# Side-chain choices in a minibinder against dCTP deaminase

The starting design is an 83-residue minibinder that lays two helices against its target, dCTP deaminase. All structures and binding outcomes here are computed, and none is measured.

Target sequence: MILSDEEIKRLIEEKDLIKNFIDLDIQLQPASFDLTLAKVFEFESNGSLDFDNSERKIAERKEIEFKNDWVFLKEGSYLIMFNEIVKIPKDLIALVRPRSSLLRNGASIFSSLWDPGYEGRSLVLLVVFNENGIKLKKNARIAQMIFLKLEEESRKEYRGIYQKENV

Starting binder sequence: GQDRPVSAKEAYEMLLILDEKAEQSKDKEKANIYYLIEAVVGIGMLEDPASLNDPNSLIYQILKSLAAEVGEDYDEFLAKVRQ

In silico complex, binder last:
């Protein structure tokens, strides 16, 4: 069941579901919460994945600075960080979709699921498909977070390397 | 359908169409389901693009079920994007 704006707002107030947002009234949507752009990175190394994470290597990244609060991104893949810190309770998961304006400017966000118990200032993949590039302003609303209630609480919680990331 | 994984550009085109359908929906519940499908496409693309068109994958089964809730046939939708 997708949480409504009233449920999201209640959880923000009671359980710190989302912190470090800029403007609650603007960012709170009927069934989602807008996430804002904090940082943009380009990838600087390869990475590796395996079954048990014993050989996992996360690619290195280099921050692309905003200039006069703007960044120009040519066609390509980037890692972006949101301003918001999310704390996912045990009875929820979260998903992200790109804002309509981002899609209509020739870019998209791709992300995995946010597990119950995750807390962090998250990063997601941004892909720019527009051959003319895109300009993004610091604090631009670029994605929407959707929350789904599990029928029963998860017995497992997030215990990965990204717990408390960028907090 | 096609035996290759869905490409990033194909997924982007899927997202554009889903977003337009959501924005045009007068039914809030339908609009929310379209936005949810967008998010699930994103998960599939990041975790395993082959899952978007593999009938045995959980992602595919979820997408097919969500599409049916809004009166859409996921296989027809995917085929149109990939033409």
């Amino acid at each position: 069941m997708i949480l409504s704006d009233e449920e999201i707002k209640r959880l923000i107030e009671e359980k710190d579901l989302i912190k470090n947002f800029i403007d609650l009234d603007i960012q709170l949507q009927p069934a989602s919460f807008d996430l804002t752009l904090a940082k943009v990175f380009e990838f600087e190394s390869n990475g590796s994945l395996d079954f048990d994470n014993s050989e996992r290597k996360i690619a290195e990244r280099k921050e692309i600075e905003f200039k006069n609060d703007w960044v120009f991104l040519k066609e390509g893949s980037y890692l972006i960080m949101f301003n918001e810190i999310v704390k996912i309770p045990k009875d929820l998961i979260a998903l992200v979709r790109p804002r309509s304006s981002l899609l209509r400017n020739g870019a998209s966000i791709f992300s995995s699921l946010w597990d119950p118990g995750y807390e962090g200032r998250s990063l997601v993949l941004l892909v720019v498909f527009n051959e003319n590039g895109i300009k993004l302003k610091k604090n631009a609303r670029i994605a929407q977070m959707i929350f789904l209630k599990l029928e029963e609480e998860s017995r497992k919680e997030y215990r990965g390397i990204y717990q408390k990331e960028n907090v | 359908g096609q035996d290759r994984p869905v490409s990033a550009k194909e997924a982007y085109e899927m997202l554009l169409i889903l977003d337009e359908k959501a924005e045009q929906s007068k039914d809030k519940e339908k609009a929310n389901i379209y936005y949810l499908i967008e998010a699930v496409v994103g998960i599939g693309m990041l975790e395993d693009p082959a899952s978007l068109n593999d009938p045995n994958s959980l992602i595919y089964q979820i997408l097919k079920s969500l599409a049916a809730e809004v009166g859409e046939d996921y296989d027809e939708f995917l085929a149109k994007v990939r033409q």

The binder's first helix gathers Tyr12, Leu15 and Leu16 around target Leu103, while its Asp19 pairs with target Arg97 and Arg104. The second helix offers Glu38 to target Arg97 and covers a largely nonpolar target surface that includes Leu95, Phe110 and Leu125.

Each round makes substitutions in the baseline, the best binder so far.

## Round 1

Would tryptophan in place of Tyr12, leucine in place of Asn32 and valine in place of Leu36 be worth keeping? Not especially; predicted binding barely changes.

Trp12 preserves the hydrogen bond to the backbone of target Leu103 but packs less widely. Leu32 settles against target Ala31, while the shorter Val36 loses target Leu148. Gains and losses may cancel, and the starting design remains the baseline.

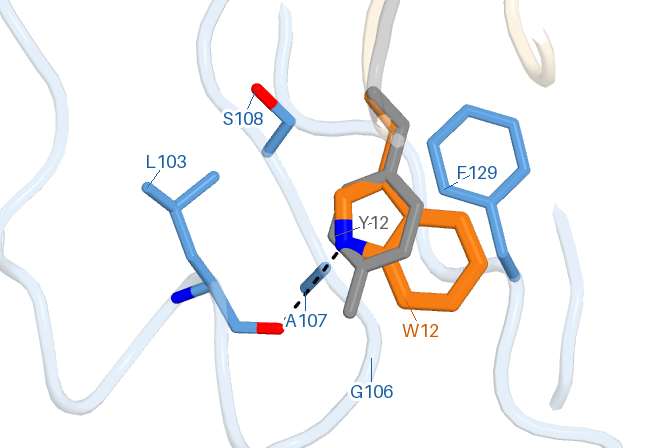
Tryptophan (orange) in place of Tyr12 (gray), with target residues including Leu103, Gly106 and Phe129 in blue. Throughout, dashed lines are the polar contacts of just the one model drawn; the discussion ignores those that don't recur across predictions.

## Round 2

Is arginine in place of Lys9 expected to enhance or reduce affinity? It is expected to enhance it.

Lysine only grazes target Phe129. Arginine rests against that residue, hydrogen-bonds to its backbone and forms a salt bridge with target Glu75. Its broad guanidinium group probably helps by engaging several partners at once. Arg9 joins the baseline.

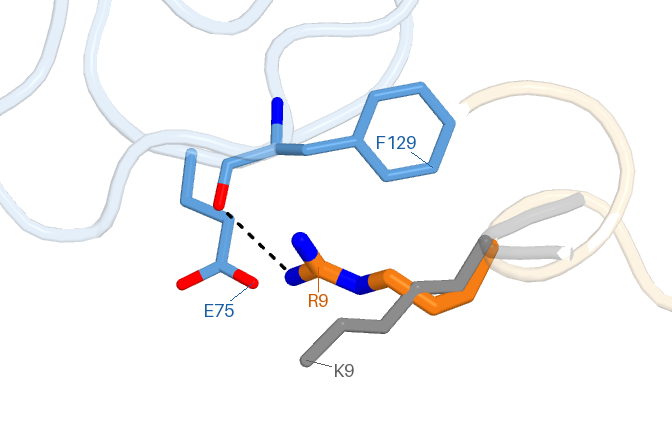
Arginine in place of Lys9, with target Glu75 and Phe129.

## Round 3

Is predicted binding better with glutamine in place of Leu15, or not? Better, yes.

Leucine leans on target Leu103. Glutamine keeps that contact, reaches target Pro98 and Phe110, and hydrogen-bonds to target Ser108. The likely advantage is an amide that satisfies a hydroxyl amid nonpolar neighbors. Gln15 is carried forward.

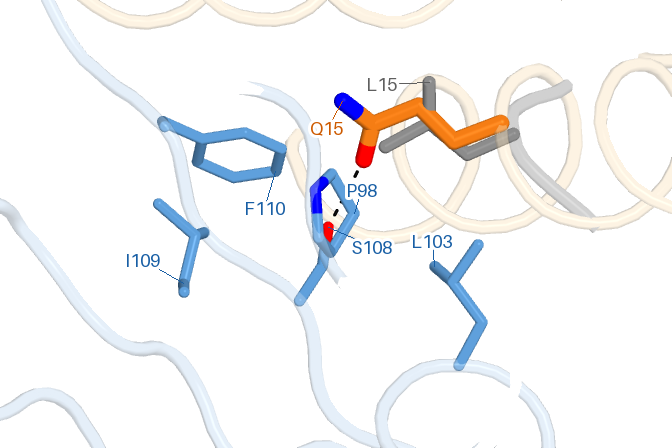
Glutamine in place of Leu15, with target Pro98, Leu103, Ser108 and Phe110.

## Round 4

If tyrosine in place of Asn32 were adopted, would it be worth keeping? Not especially; modelled binding stays about level.

Asparagine skims target Ile2 and Ala31, whereas tyrosine lies against Ala31 and hydrogen-bonds to its backbone. Binder Ile43 meanwhile loses target Leu95, which may offset the gain. The baseline keeps Asn32.

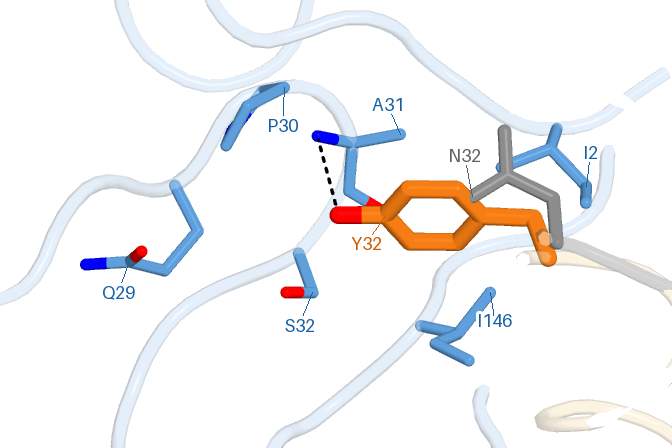
Tyrosine in place of Asn32, with target Ile2, Ala31 and Ile146.

## Round 5

Are tyrosine in place of Ala8 and aspartate in place of both Glu38 and Glu47 expected to raise or lower affinity? They are expected to lower it greatly.

Tyr8 adds target Phe110 to alanine's contact with target Phe129, while binder Gln15 loses Phe110. Asp38 retains the salt bridge to target Arg97, but Asp47 gives up the hydrogen bond to target Ser112. Crowding or shortened reach could be responsible, and the baseline stands.

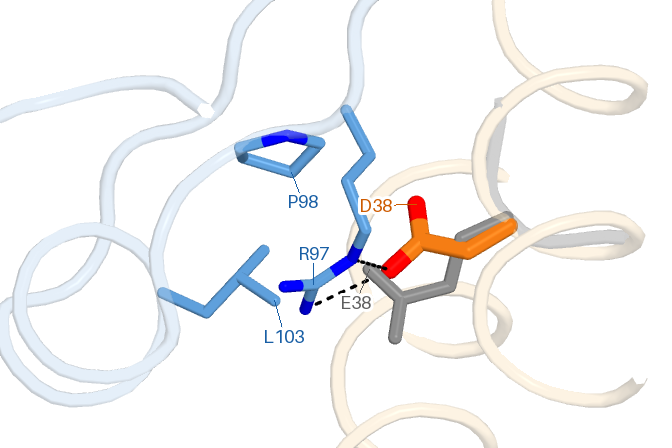
Aspartate in place of Glu38, with target Arg97, Pro98 and Leu103.

## Round 6

Is binding better with leucine in place of Ala11, arginine in place of Tyr12 and tryptophan in place of Asn32? No, it is predicted to be far worse.

In the baseline, Ala11 sits against target Phe110, and Tyr12 spreads across target Leu103, Gly106 and Phe129. The variant cannot be placed reliably, so its contacts are unknown. Added bulk or charge may disturb this snug patch. Nothing is kept.

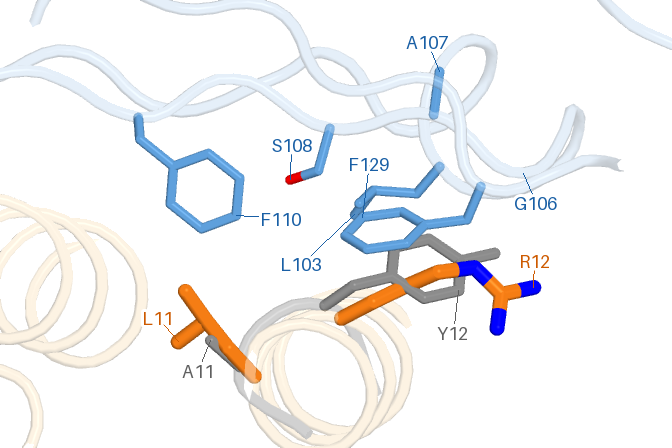
Arginine in place of Tyr12 and leucine in place of Ala11, with target Leu103, Phe110 and Phe129.

## Round 7

Would histidine in place of Glu23, tyrosine in place of Leu36 and tryptophan in place of Met45 be worth adopting? No, computed binding declines.

His23 loses glutamate's hydrogen bond to target Ser100. Tyr36 meets target Leu148, and Trp45 takes over methionine's contact with target Phe110. Binder Gln15 and Leu46 lose target Phe110 and Leu125 respectively, so the larger rings may be displacing neighbors. The baseline is unchanged.

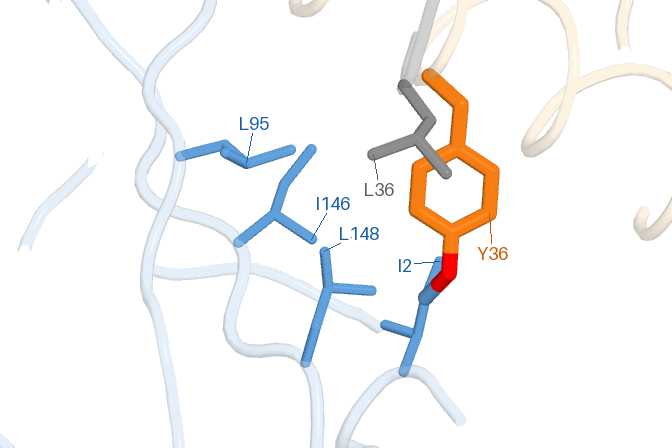
Tyrosine in place of Leu36, with target Ile2, Leu95, Ile146 and Leu148.

## Round 8

Are alanine in place of Ile17, glycine in place of Ala39 and tyrosine in place of Leu46 expected to enhance or reduce affinity? They are expected to enhance it.

Position 17 has no lasting target contact before or after. Gly39 largely gives up alanine's contact with target Leu95, which binder Leu36 now takes up. Tyr46 covers target Phe110, Ser111, Ser112 and Leu125, as leucine does. The helix may seat more comfortably, but the contacts single out no cause. All three substitutions enter the baseline.

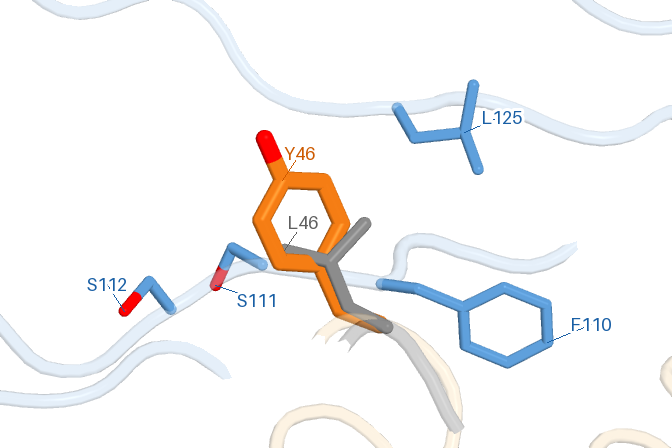
Tyrosine in place of Leu46, with target Phe110, Ser111, Ser112 and Leu125.

## Round 9

Is binding better with glutamine in place of Ala8, tyrosine in place of Glu23 and phenylalanine in place of Gly42? No, the prediction is much worse.

Baseline Ala8 touches target Phe129, Glu23 bonds to target Ser100, and Gly42 brushes target Ile109 through Ser111. No trustworthy arrangement emerges for the variant. A ring may not fit where glycine sits, though that substitution is not tested alone. The set is dropped.

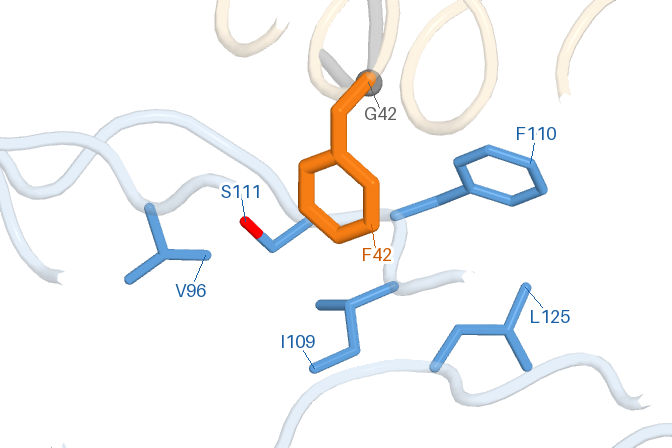
Phenylalanine in place of Gly42, laid onto the earlier design's pose, with target Ile109, Phe110 and Ser111.

## Round 10

Would tyrosine in place of Asp19, isoleucine in place of Val40 and valine in place of Tyr46 be worth keeping? No, predicted binding falls.

Tyr19 hydrogen-bonds to target Arg104 but surrenders aspartate's salt bridge to target Arg97 and hydrogen bond to target Ser100. Position 40 remains marginal, and Val46 loses target Leu125. The missing charge pair is a plausible cause. The baseline holds.

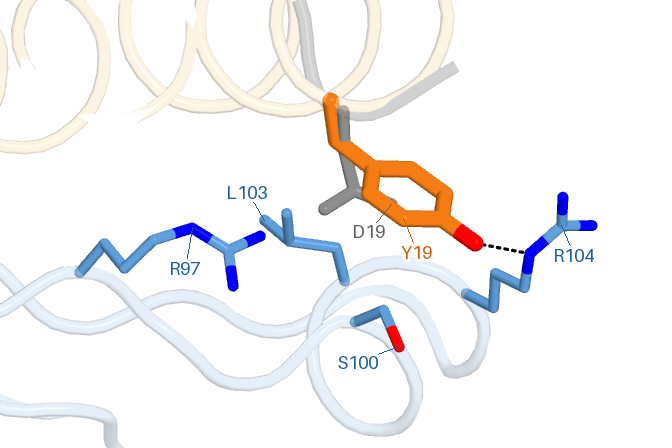
Tyrosine in place of Asp19, with target Arg97, Ser100, Leu103 and Arg104.

## Round 11

Should tryptophan in place of Gln15, glutamate in place of Gly39 and histidine in place of Ile43 strengthen or weaken affinity? They are expected to weaken it sharply.

Baseline Gln15 bonds to target Ser108, Gly39 lies near target Leu95, and Ile43 rests on target Leu95 and Leu113. The variant's placement is too uncertain to read. Bulk at 15, or polar groups facing those leucines, could spoil the fit. None is retained.

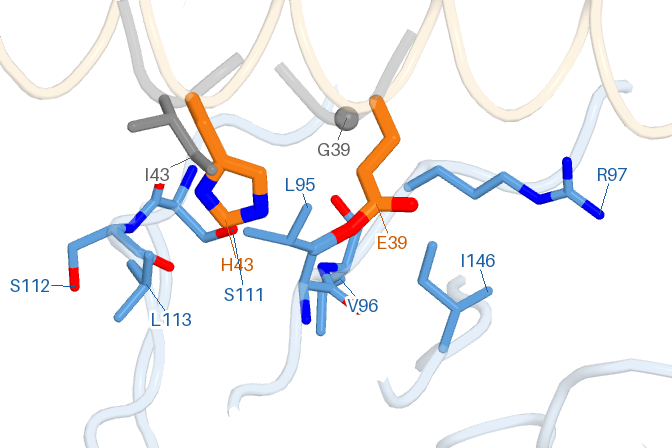
Histidine in place of Ile43 and glutamate in place of Gly39, with target Leu95, Arg97 and Leu113.

## Round 12

Is modelled binding better with phenylalanine in place of Tyr46, or not? Not better; it is about the same.

Both rings cover target Phe110 through Ser112 and Leu125, suggesting that the hydroxyl adds little. Tyr46 stays.

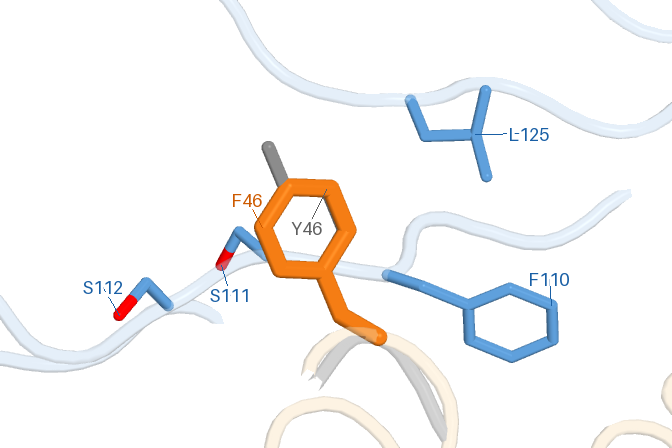
Phenylalanine in place of Tyr46, with target Phe110, Ser111, Ser112 and Leu125.

## Round 13

If threonine in place of Glu23 were adopted, would it be worth keeping? Not especially; predicted binding hardly moves.

The hydrogen bond to target Ser100 disappears, while binder Leu16 gains contact with target Arg104. That bond appears dispensable, so its loss alone probably does not explain round 7. The baseline keeps Glu23.

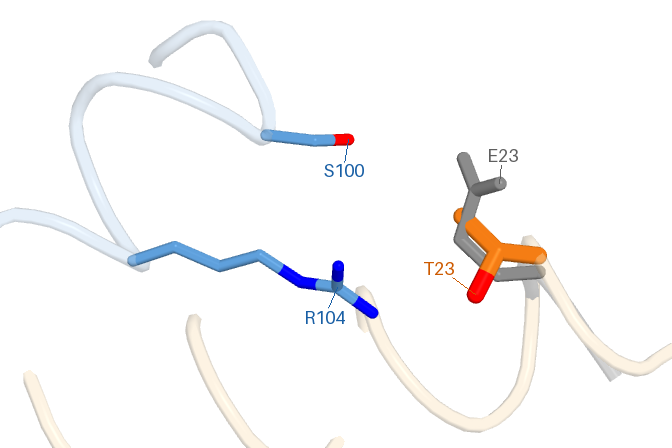
Threonine in place of Glu23, with target Ser100 and Arg104.

## Round 14

Is alanine in place of Tyr46 expected to enhance or reduce affinity? It is expected to do neither.

Alanine loses target Ser112 and Leu125, but the backbones of binder Gly42 and Ile43 now hydrogen-bond to the backbone of target Ser111. A closer approach may repay the lost packing. This also suggests that the decline in round 10 involves more than losing the ring. Tyr46 remains.

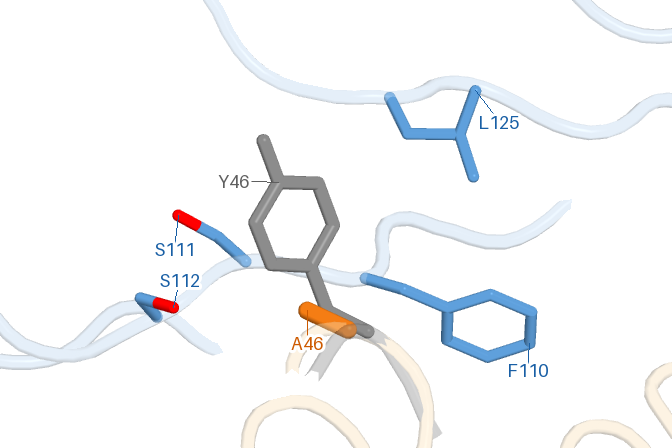
Alanine in place of Tyr46, with target Phe110, Ser111, Ser112 and Leu125.

## Round 15

Is binding better with leucine in place of Ala11, glutamate in place of Gln15 and threonine in place of Glu38? No, it is computed to be far worse.

Leu11 still meets target Phe110. Glu15 keeps the bond to target Ser108 but loses target Pro98, and Thr38 forfeits the salt bridge to target Arg97. That broken pair, a partly buried charge at 15 and bulk at 11 could each contribute. The baseline stands.

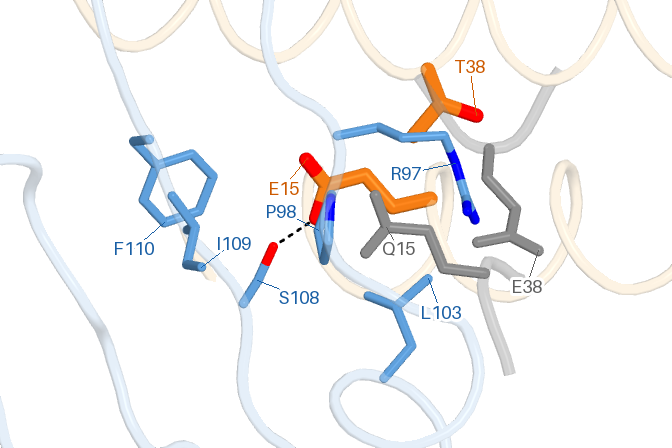
Glutamate in place of Gln15 and threonine in place of Glu38, with target Arg97, Pro98 and Ser108.

## Round 16

Would tryptophan in place of Tyr35 be worth adopting? Not especially; predicted binding is little changed.

Either ring lies against target Arg97, and the larger one finds no new partner. Tyr35 stays.

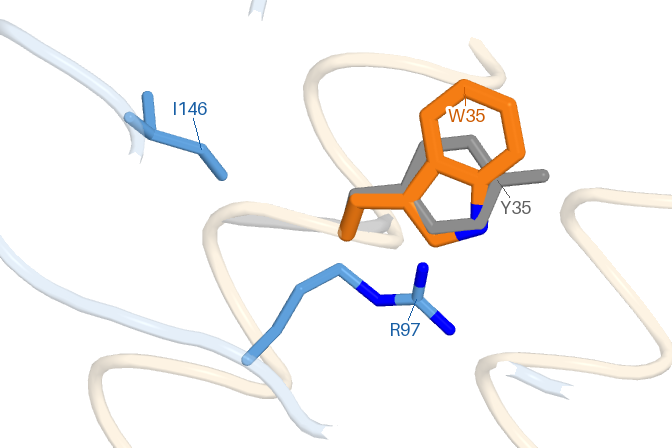
Tryptophan in place of Tyr35, with target Arg97 and Ile146.

## The resulting design

The best design is the baseline from round 8, carrying Arg9, Gln15, Ala17, Gly39 and Tyr46. It is predicted to bind far better than the start, and its interface is modelled with confidence.

Final binder sequence: GQDRPVSAREAYEMQLALDEKAEQSKDKEKANIYYLIEGVVGIGMYEDPASLNDPNSLIYQILKSLAAEVGEDYDEFLAKVRQ

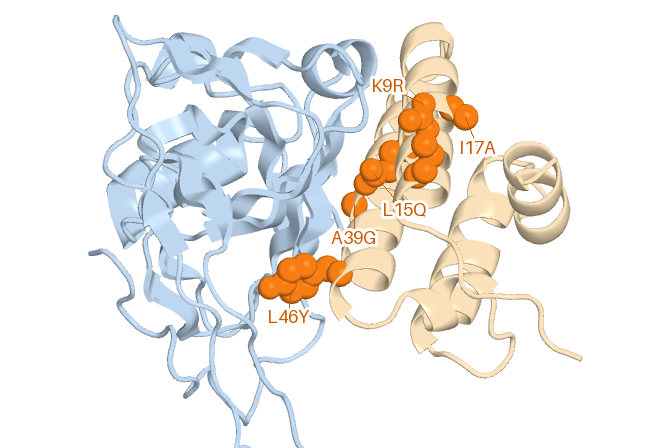
The whole final complex, with the target pale blue, the binder pale orange and side chains that differ from the start as orange spheres.

## What this target wants from a binder

On the binder's first helix, the predictions favor side chains that both pack and hydrogen-bond. The clearest cases, each tested alone, are arginine at 9 against target Phe129 and glutamine at 15 beside target Ser108. An aromatic residue at 12 appears to serve similarly at target Leu103.

They also favor keeping the binder's acidic Asp19 and Glu38 around target Arg97, nonpolar Ile43 against target Leu95 and Leu113, Glu47 within reach of target Ser112, and small residues at binder positions 8, 11, 39 and 42. These preferences are less certain because they come from grouped substitutions. Binder positions 23, 32, 35 and 46 are more forgiving, each accepting a lone substitution with little predicted effect.

The combinations to avoid, by these predictions, are those that remove an acidic partner of target Arg97, bring charge against nonpolar patches, or add bulk where the helices already lie close to the target.